Scientist: The target is a BFN domain-containing protein from Actinoalloteichus: MIYHDVSFAVPISATLVGPRDRRQPVIVTIDRTQGRVLLQLGGRTARGLAALEPQQAEVLCRVLRAPRALSRLLPALGPGLAIRVLWVRTSADAVELSLSGRGALTDVWRLERAPARELADSVQKGVRLLCTPVGATCP

The starting design is a 79-residue minibinder: DDDNEVINDAESQYKQYRFKKNSKEFLRVLIDFLEDLLAEKEAEAAGGGGSSDQKEFIKRLKKLLKKLKKRLKKVEKKQ

Where do they meet?

Colleague: On the target's strands, around S71 to P75, I83 to W87, and S100. The binder's first helix runs along S71 to P75, and its second covers the largely hydrophobic surface around I83, V85 and W87. All structures and binding outcomes here are computed, and none comes from an assay.

Scientist: Would F26P make this a weaker binder?

Colleague: Yes, it is predicted to be weaker. F26, in the second helix, rests against the target's P75 and I83, whereas the mutant cannot be placed reliably. This design may depend on the ring's reach across that patch. The starting design remains the parent.

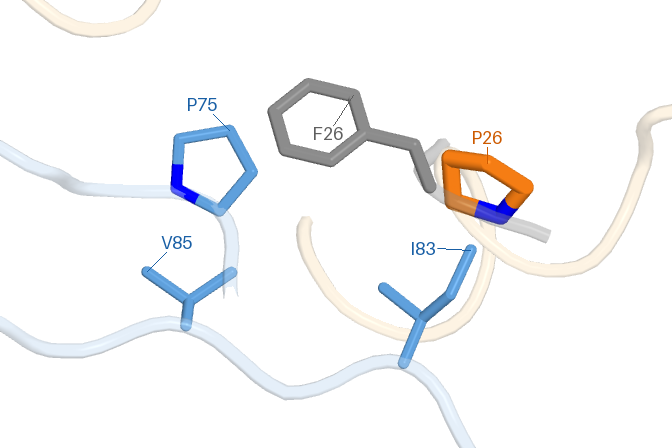
F26P overlaid near the target's P75, I83 and V85, with the old side chain gray, the new one orange and target residues blue. Only one of the repeated predictions is pictured each time, with dashes for its possible hydrogen bonds; the discussion ignores those that don't recur across predictions.

Scientist: How does V6Y/D9M look for binding?

Colleague: Poor; predicted binding deteriorates. In the first helix, V6 touches the target's W87, while D9 lies against R72 and L73 and hydrogen-bonds to the L73 backbone. The mutant has no dependable pose. Methionine cannot replace that bond and tyrosine may be too bulky, but either could be responsible.

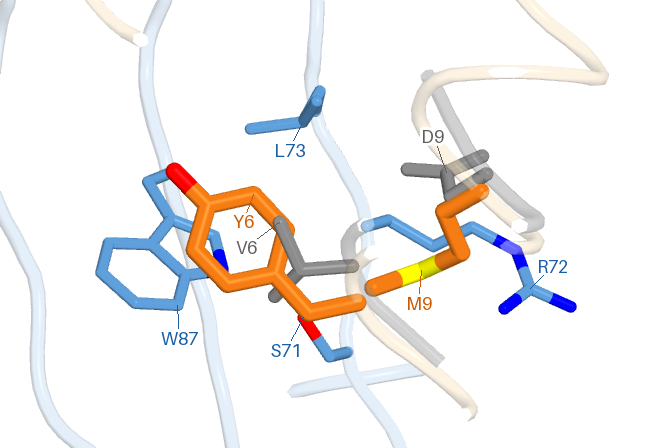
V6Y/D9M overlaid near the target's S71, R72, L73 and W87.

Scientist: Does V29F leave binding unchanged?

Colleague: Yes, roughly, in the prediction, but the binder docks differently. V29, in the second helix, sits on the target's I83, R84 and V85; F29 instead meets W87, R89, E96, S98 and V108. The ring may not fit where valine does. The parent stays.

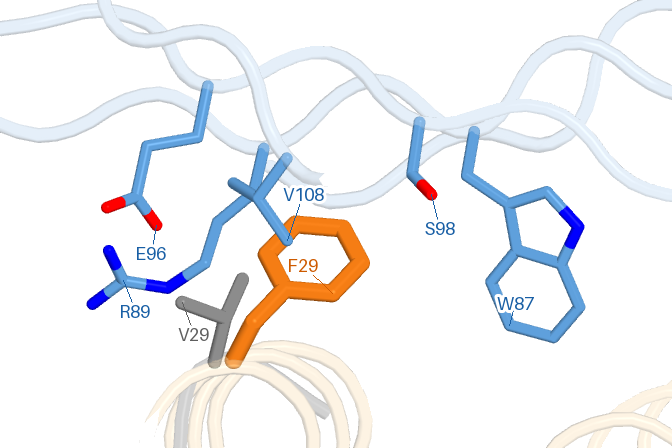
V29F in superimposed designs, with the target's W87, R89, E96, S98 and V108.

Scientist: Does D2P/E5Q hurt binding?

Colleague: No, it is predicted to help. At the start of the first helix, D2 only grazes the target's A69 and T90, while P2 settles against A69. Q5 keeps E5's hydrogen bond to the target's S71 backbone and adds contact with L70. The binder's V29 also trades the target's R84 for G101. Proline suits a helix's first turn, and neutral side chains may pack more easily here, though the credit cannot be divided. This becomes the parent.

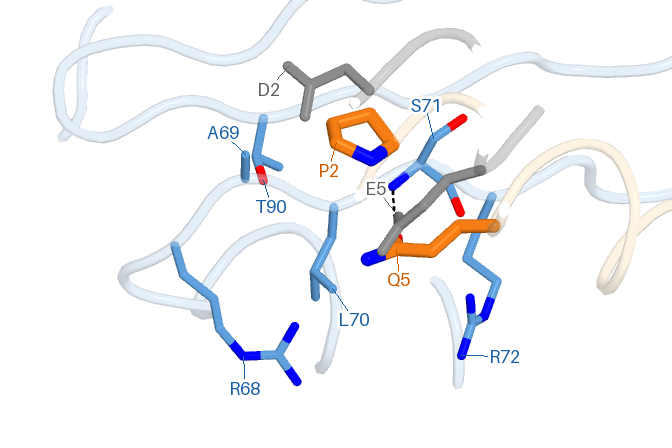
D2P/E5Q beside the target's A69, L70, S71 and T90.

Scientist: Might Q5H/L30M weaken binding?

Colleague: Yes, the predicted drop is large, and no convincing pose emerges. Histidine may not reproduce Q5's hydrogen bond to the target's S71 backbone or its fit against L70. L30, in the second helix, only brushes the target's L73, but methionine could disturb the binder's own packing. Neither mutation is carried forward.

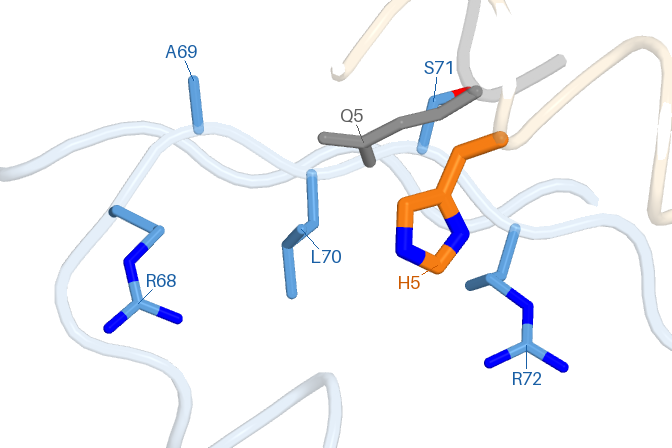
Q5H beside the target's L70, S71 and R72.

Scientist: How does L37F look?

Colleague: Very promising: predicted binding improves greatly. Both leucine and phenylalanine at this second-helix position lie against the target's W87, but an aromatic ring probably matches the broad indole better. The binder's V6 gains contact with the target's S71, D9 forms a salt bridge with R72, and V29 regains R84. Meanwhile the binder's Y17 and F26 come away from P75, and its N22 from I83. This is the new parent.

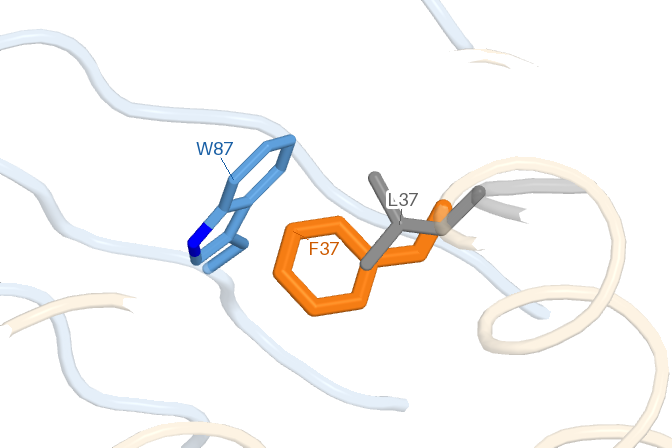
L37F beside the target's W87.

Scientist: Does E40A leave binding as it is?

Colleague: No, predicted binding goes down. E40, further along the second helix, just skims the target's W87, and alanine makes no lasting contact. The binder's Y17, N22 and F26 recover their earlier contacts, but V6 leaves the target's S71 and D9 loses its salt bridge to R72. E40 may help hold the more favorable seating, so it stays.

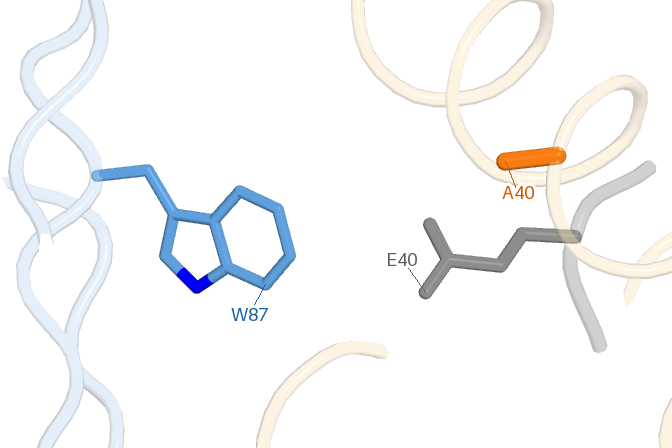
E40A beside the target's W87.

Scientist: Does Q13S/Y17L hurt?

Colleague: Yes, badly, by the prediction. Q13, in the first helix, hydrogen-bonds to the target's L73 backbone and leans on P75; serine hardly reaches either. The binder's position 17 only grazes P75, whether tyrosine or leucine. Lost bulk at 13 is a plausible cause, although Y17L may contribute.

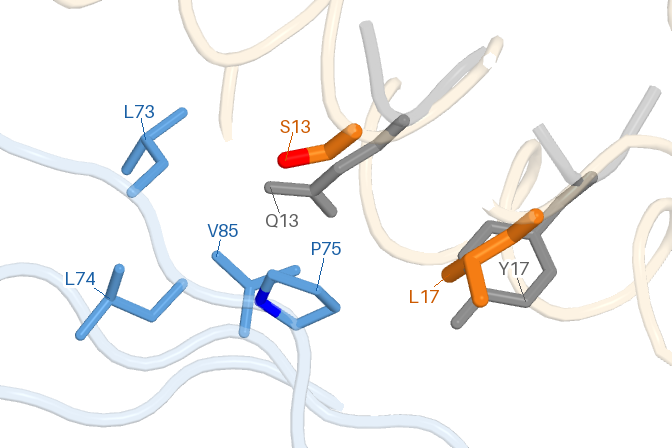
Q13S/Y17L near the target's L73, L74 and P75.

Scientist: Would Q13I/E42Q make a weaker binder?

Colleague: Not weaker, just about equivalent in the prediction. Isoleucine gives up the backbone hydrogen bond but nestles against the target's L73, L74 and P75, so packing may compensate. Position 42, in the second helix, has no steady target contact either way. The binder's P2 and D3 gain hydrogen bonds to the target's S71 and D3 pairs with R89, while Q5 loses its bond to S71. The parent is unchanged.

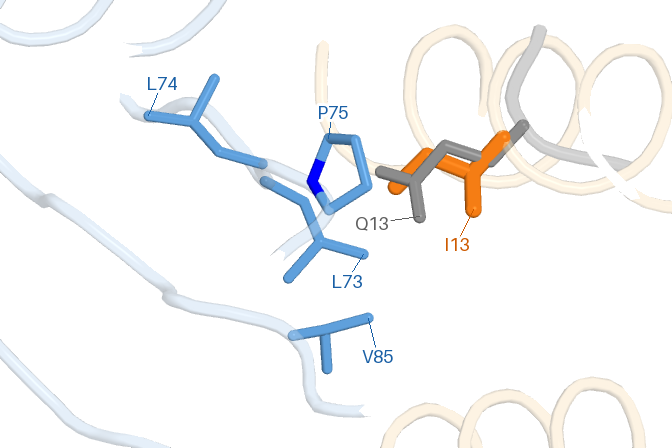
Q13I beside the target's L73, L74 and P75.

Scientist: How does E25I/F26I look for binding?

Colleague: Very poor; predicted binding falls sharply and the placement is uncertain. In the parent, both second-helix residues contact the target's I83, and E25 also hydrogen-bonds to its backbone. Isoleucine's side chain cannot make that bond, and adjacent beta-branched residues may strain the helix. The two effects cannot be separated.

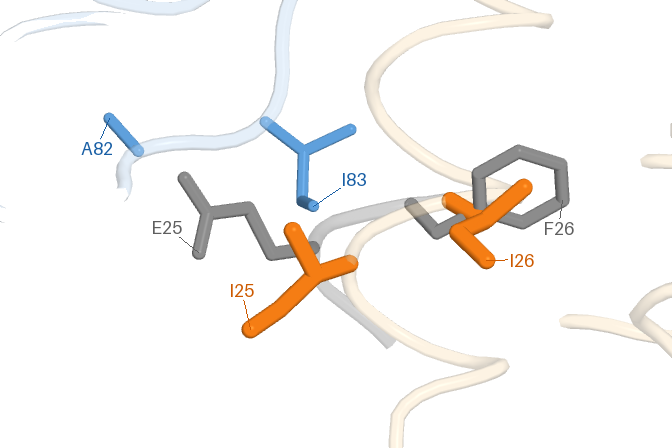
E25I/F26I near the target's A82 and I83.

Scientist: Does Q13E/F33Y leave binding unchanged?

Colleague: No, predicted binding drops steeply, with no trustworthy pose. F33, in the second helix, sits among the target's L73, V85, W87 and S100, where an added hydroxyl may be buried without a partner. Glutamate at 13 loses glutamine's hydrogen-bond donor and brings a charge beside the target's L73 and P75. Either could be costly.

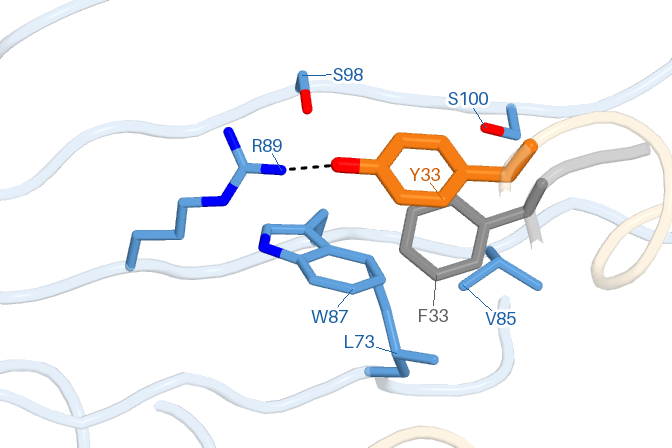
F33Y among the target's L73, V85, W87 and S100.

Scientist: Does D9E/A10L hurt binding?

Colleague: Yes, severely in the prediction, and the binder adopts another pose. D9's salt bridge to the target's R72 and hydrogen bond to L73 are gone, and E9 lies on I83 and V85. A10 barely reaches the target's L73, whereas L10 meets V85 and W87. The charge is preserved, so the larger side chains may simply not fit the first helix's original seat.

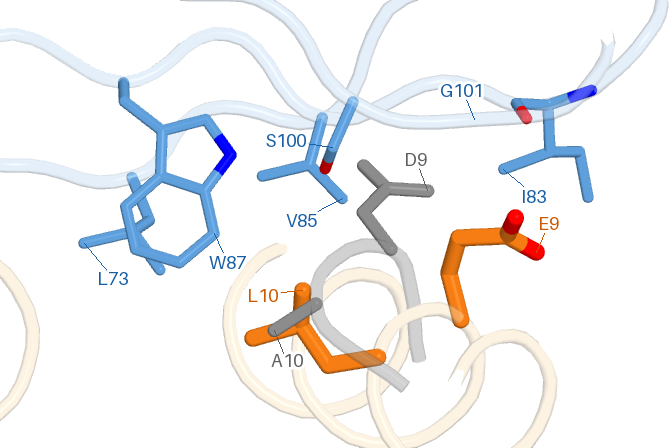
D9E/A10L in superimposed designs, with the target's L73, I83, V85 and W87.

Scientist: Is V29S/L30K a weaker binder?

Colleague: Yes, much weaker as modelled, and it too docks differently. V29 leaves the target's I83, R84, V85 and G101, and L30 loses its light touch on L73. S29 and K30 hydrogen-bond to the target's E96 and S98 respectively, and both touch V108. Polar side chains probably suit the original hydrophobic surface poorly. The parent stays.

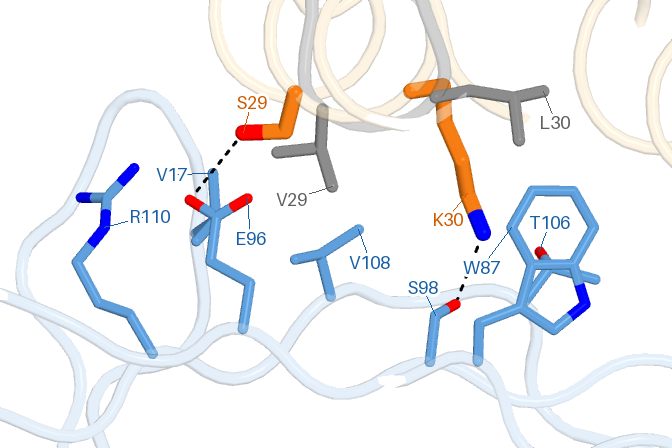
V29S/L30K in superimposed designs, with the target's E96, S98 and V108.

Scientist: How does S12A/F57V look?

Colleague: Promising: predicted binding improves. Neither position 12, in the first helix, nor 57, in the third, touches the target consistently before or after, so contacts don't explain it. Alanine favors helices more than serine does, and an effect on the binder's own fold is possible. Both mutations enter the parent.

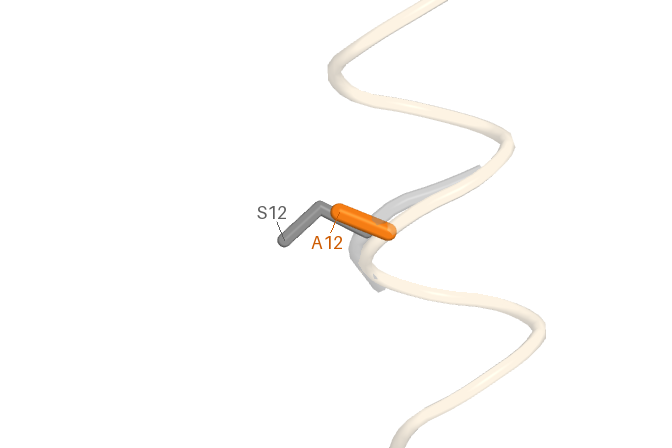
S12A, with no target residue near enough to draw.

Scientist: Does Q13I/F26P leave binding unchanged?

Colleague: Yes, the prediction is about the same. I13 trades the backbone hydrogen bond for packing on the target's L73 and P75, and P26 keeps the contact with I83. The binder's Y17 and E25 pick up the target's I83 and A82 respectively, while Q5 loses its bond to S71, V29 leaves I83, and F33 leaves V85. These shifts seem to balance, and the parent stays.

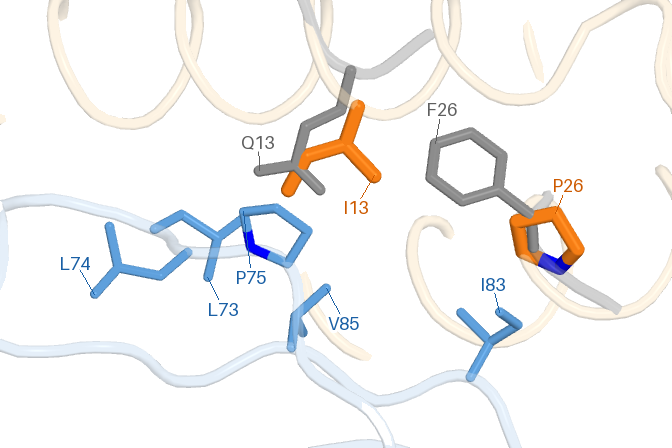
Q13I/F26P near the target's L73, P75 and I83.

Scientist: Does N4Q/Q13I hurt?

Colleague: No, predicted binding is essentially unchanged. Position 4, in the first helix, stays clear of the target with either amide. I13 again packs against the target's L73 and P75, and the binder's Y17 regains P75, but that earns no place in the parent.

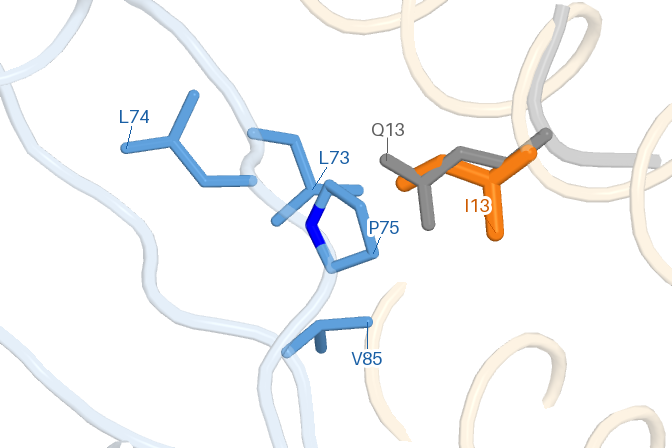
Q13I near the target's L73, P75 and V85.

Scientist: Would F26P alone weaken this parent?

Colleague: Not weaker, just comparable in the prediction. Phenylalanine and proline both touch the target's I83. In the starting design, where this mutation is unfavorable, F26 also covers P75. Here the ring has already left P75, and the interface may rely more on F37, so there could be less to lose. F26 stays.

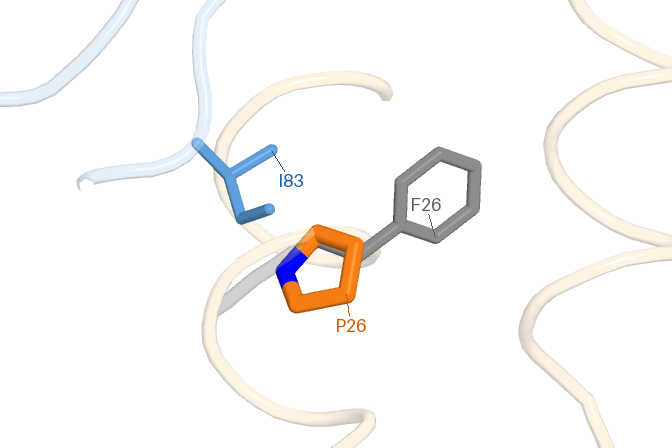
F26P beside the target's I83.

Scientist: How does Q13I look by itself?

Colleague: Unremarkable, with predicted binding about level. I13 contacts the target's L73 and P75 without glutamine's hydrogen bond. The binder's N22 regains the target's I83, while Q5 loses its bond to S71. Nonpolar packing appears able to replace the bond at 13, though without advantage, so Q13 stays.

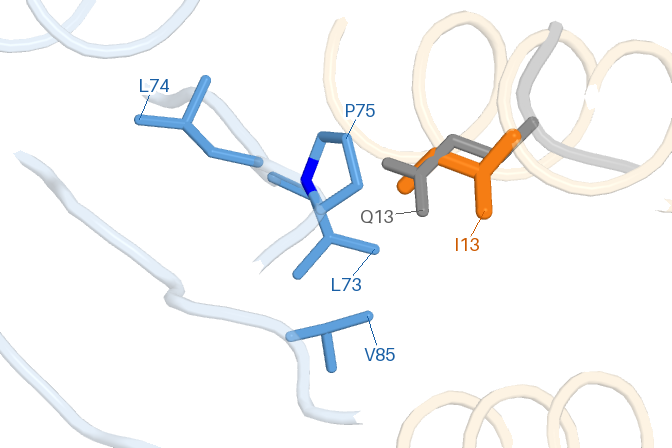
Q13I against the target's L73 and P75.

Scientist: Which design comes out best overall?

Colleague: The one carrying D2P/E5Q/S12A/L37F/F57V. It has a confidently modelled interface and is predicted to bind far better than the start: DPDNQVINDAEAQYKQYRFKKNSKEFLRVLIDFLEDFLAEKEAEAAGGGGSSDQKEVIKRLKKLLKKLKKRLKKVEKKQ

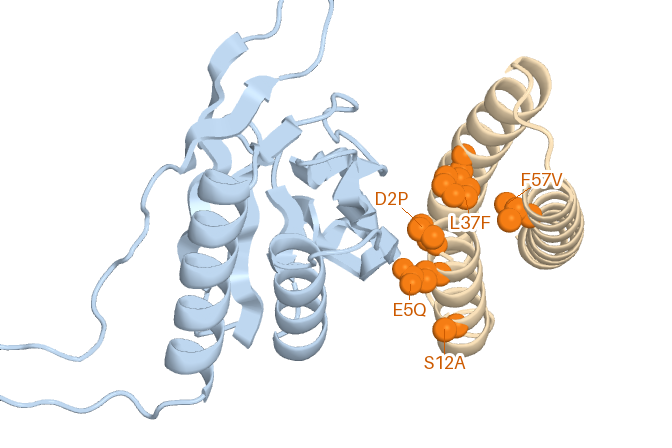
The final complex, with the target pale blue, the binder pale orange and side chains that differ from the start as orange spheres.

Scientist: So what does this target want from a binder?

Colleague: The predictions favor a hydrophobic second-helix face: a compact valine at 29 on the target's I83 to V85, phenylalanine at 33 among L73, V85 and W87, and phenylalanine at 37 against W87, the clearest single gain. They also favor keeping the binder's E25, bonded to the target's I83 backbone, and E40 near W87.

Along the first helix, they favor proline at 2 against the target's A69, glutamine at 5 for the S71 backbone, and a short aspartate at 9 for R72 and the L73 backbone. Position 13 takes glutamine or isoleucine, both large enough to reach the target's P75, while tolerance at 26 depends on the rest of the design.

They disfavor added bulk at binder positions 6, 9 and 10, polar replacements at 29, 30 and 33, and serine or glutamate at 13. Those warnings all come from paired mutations, so none convicts a single residue.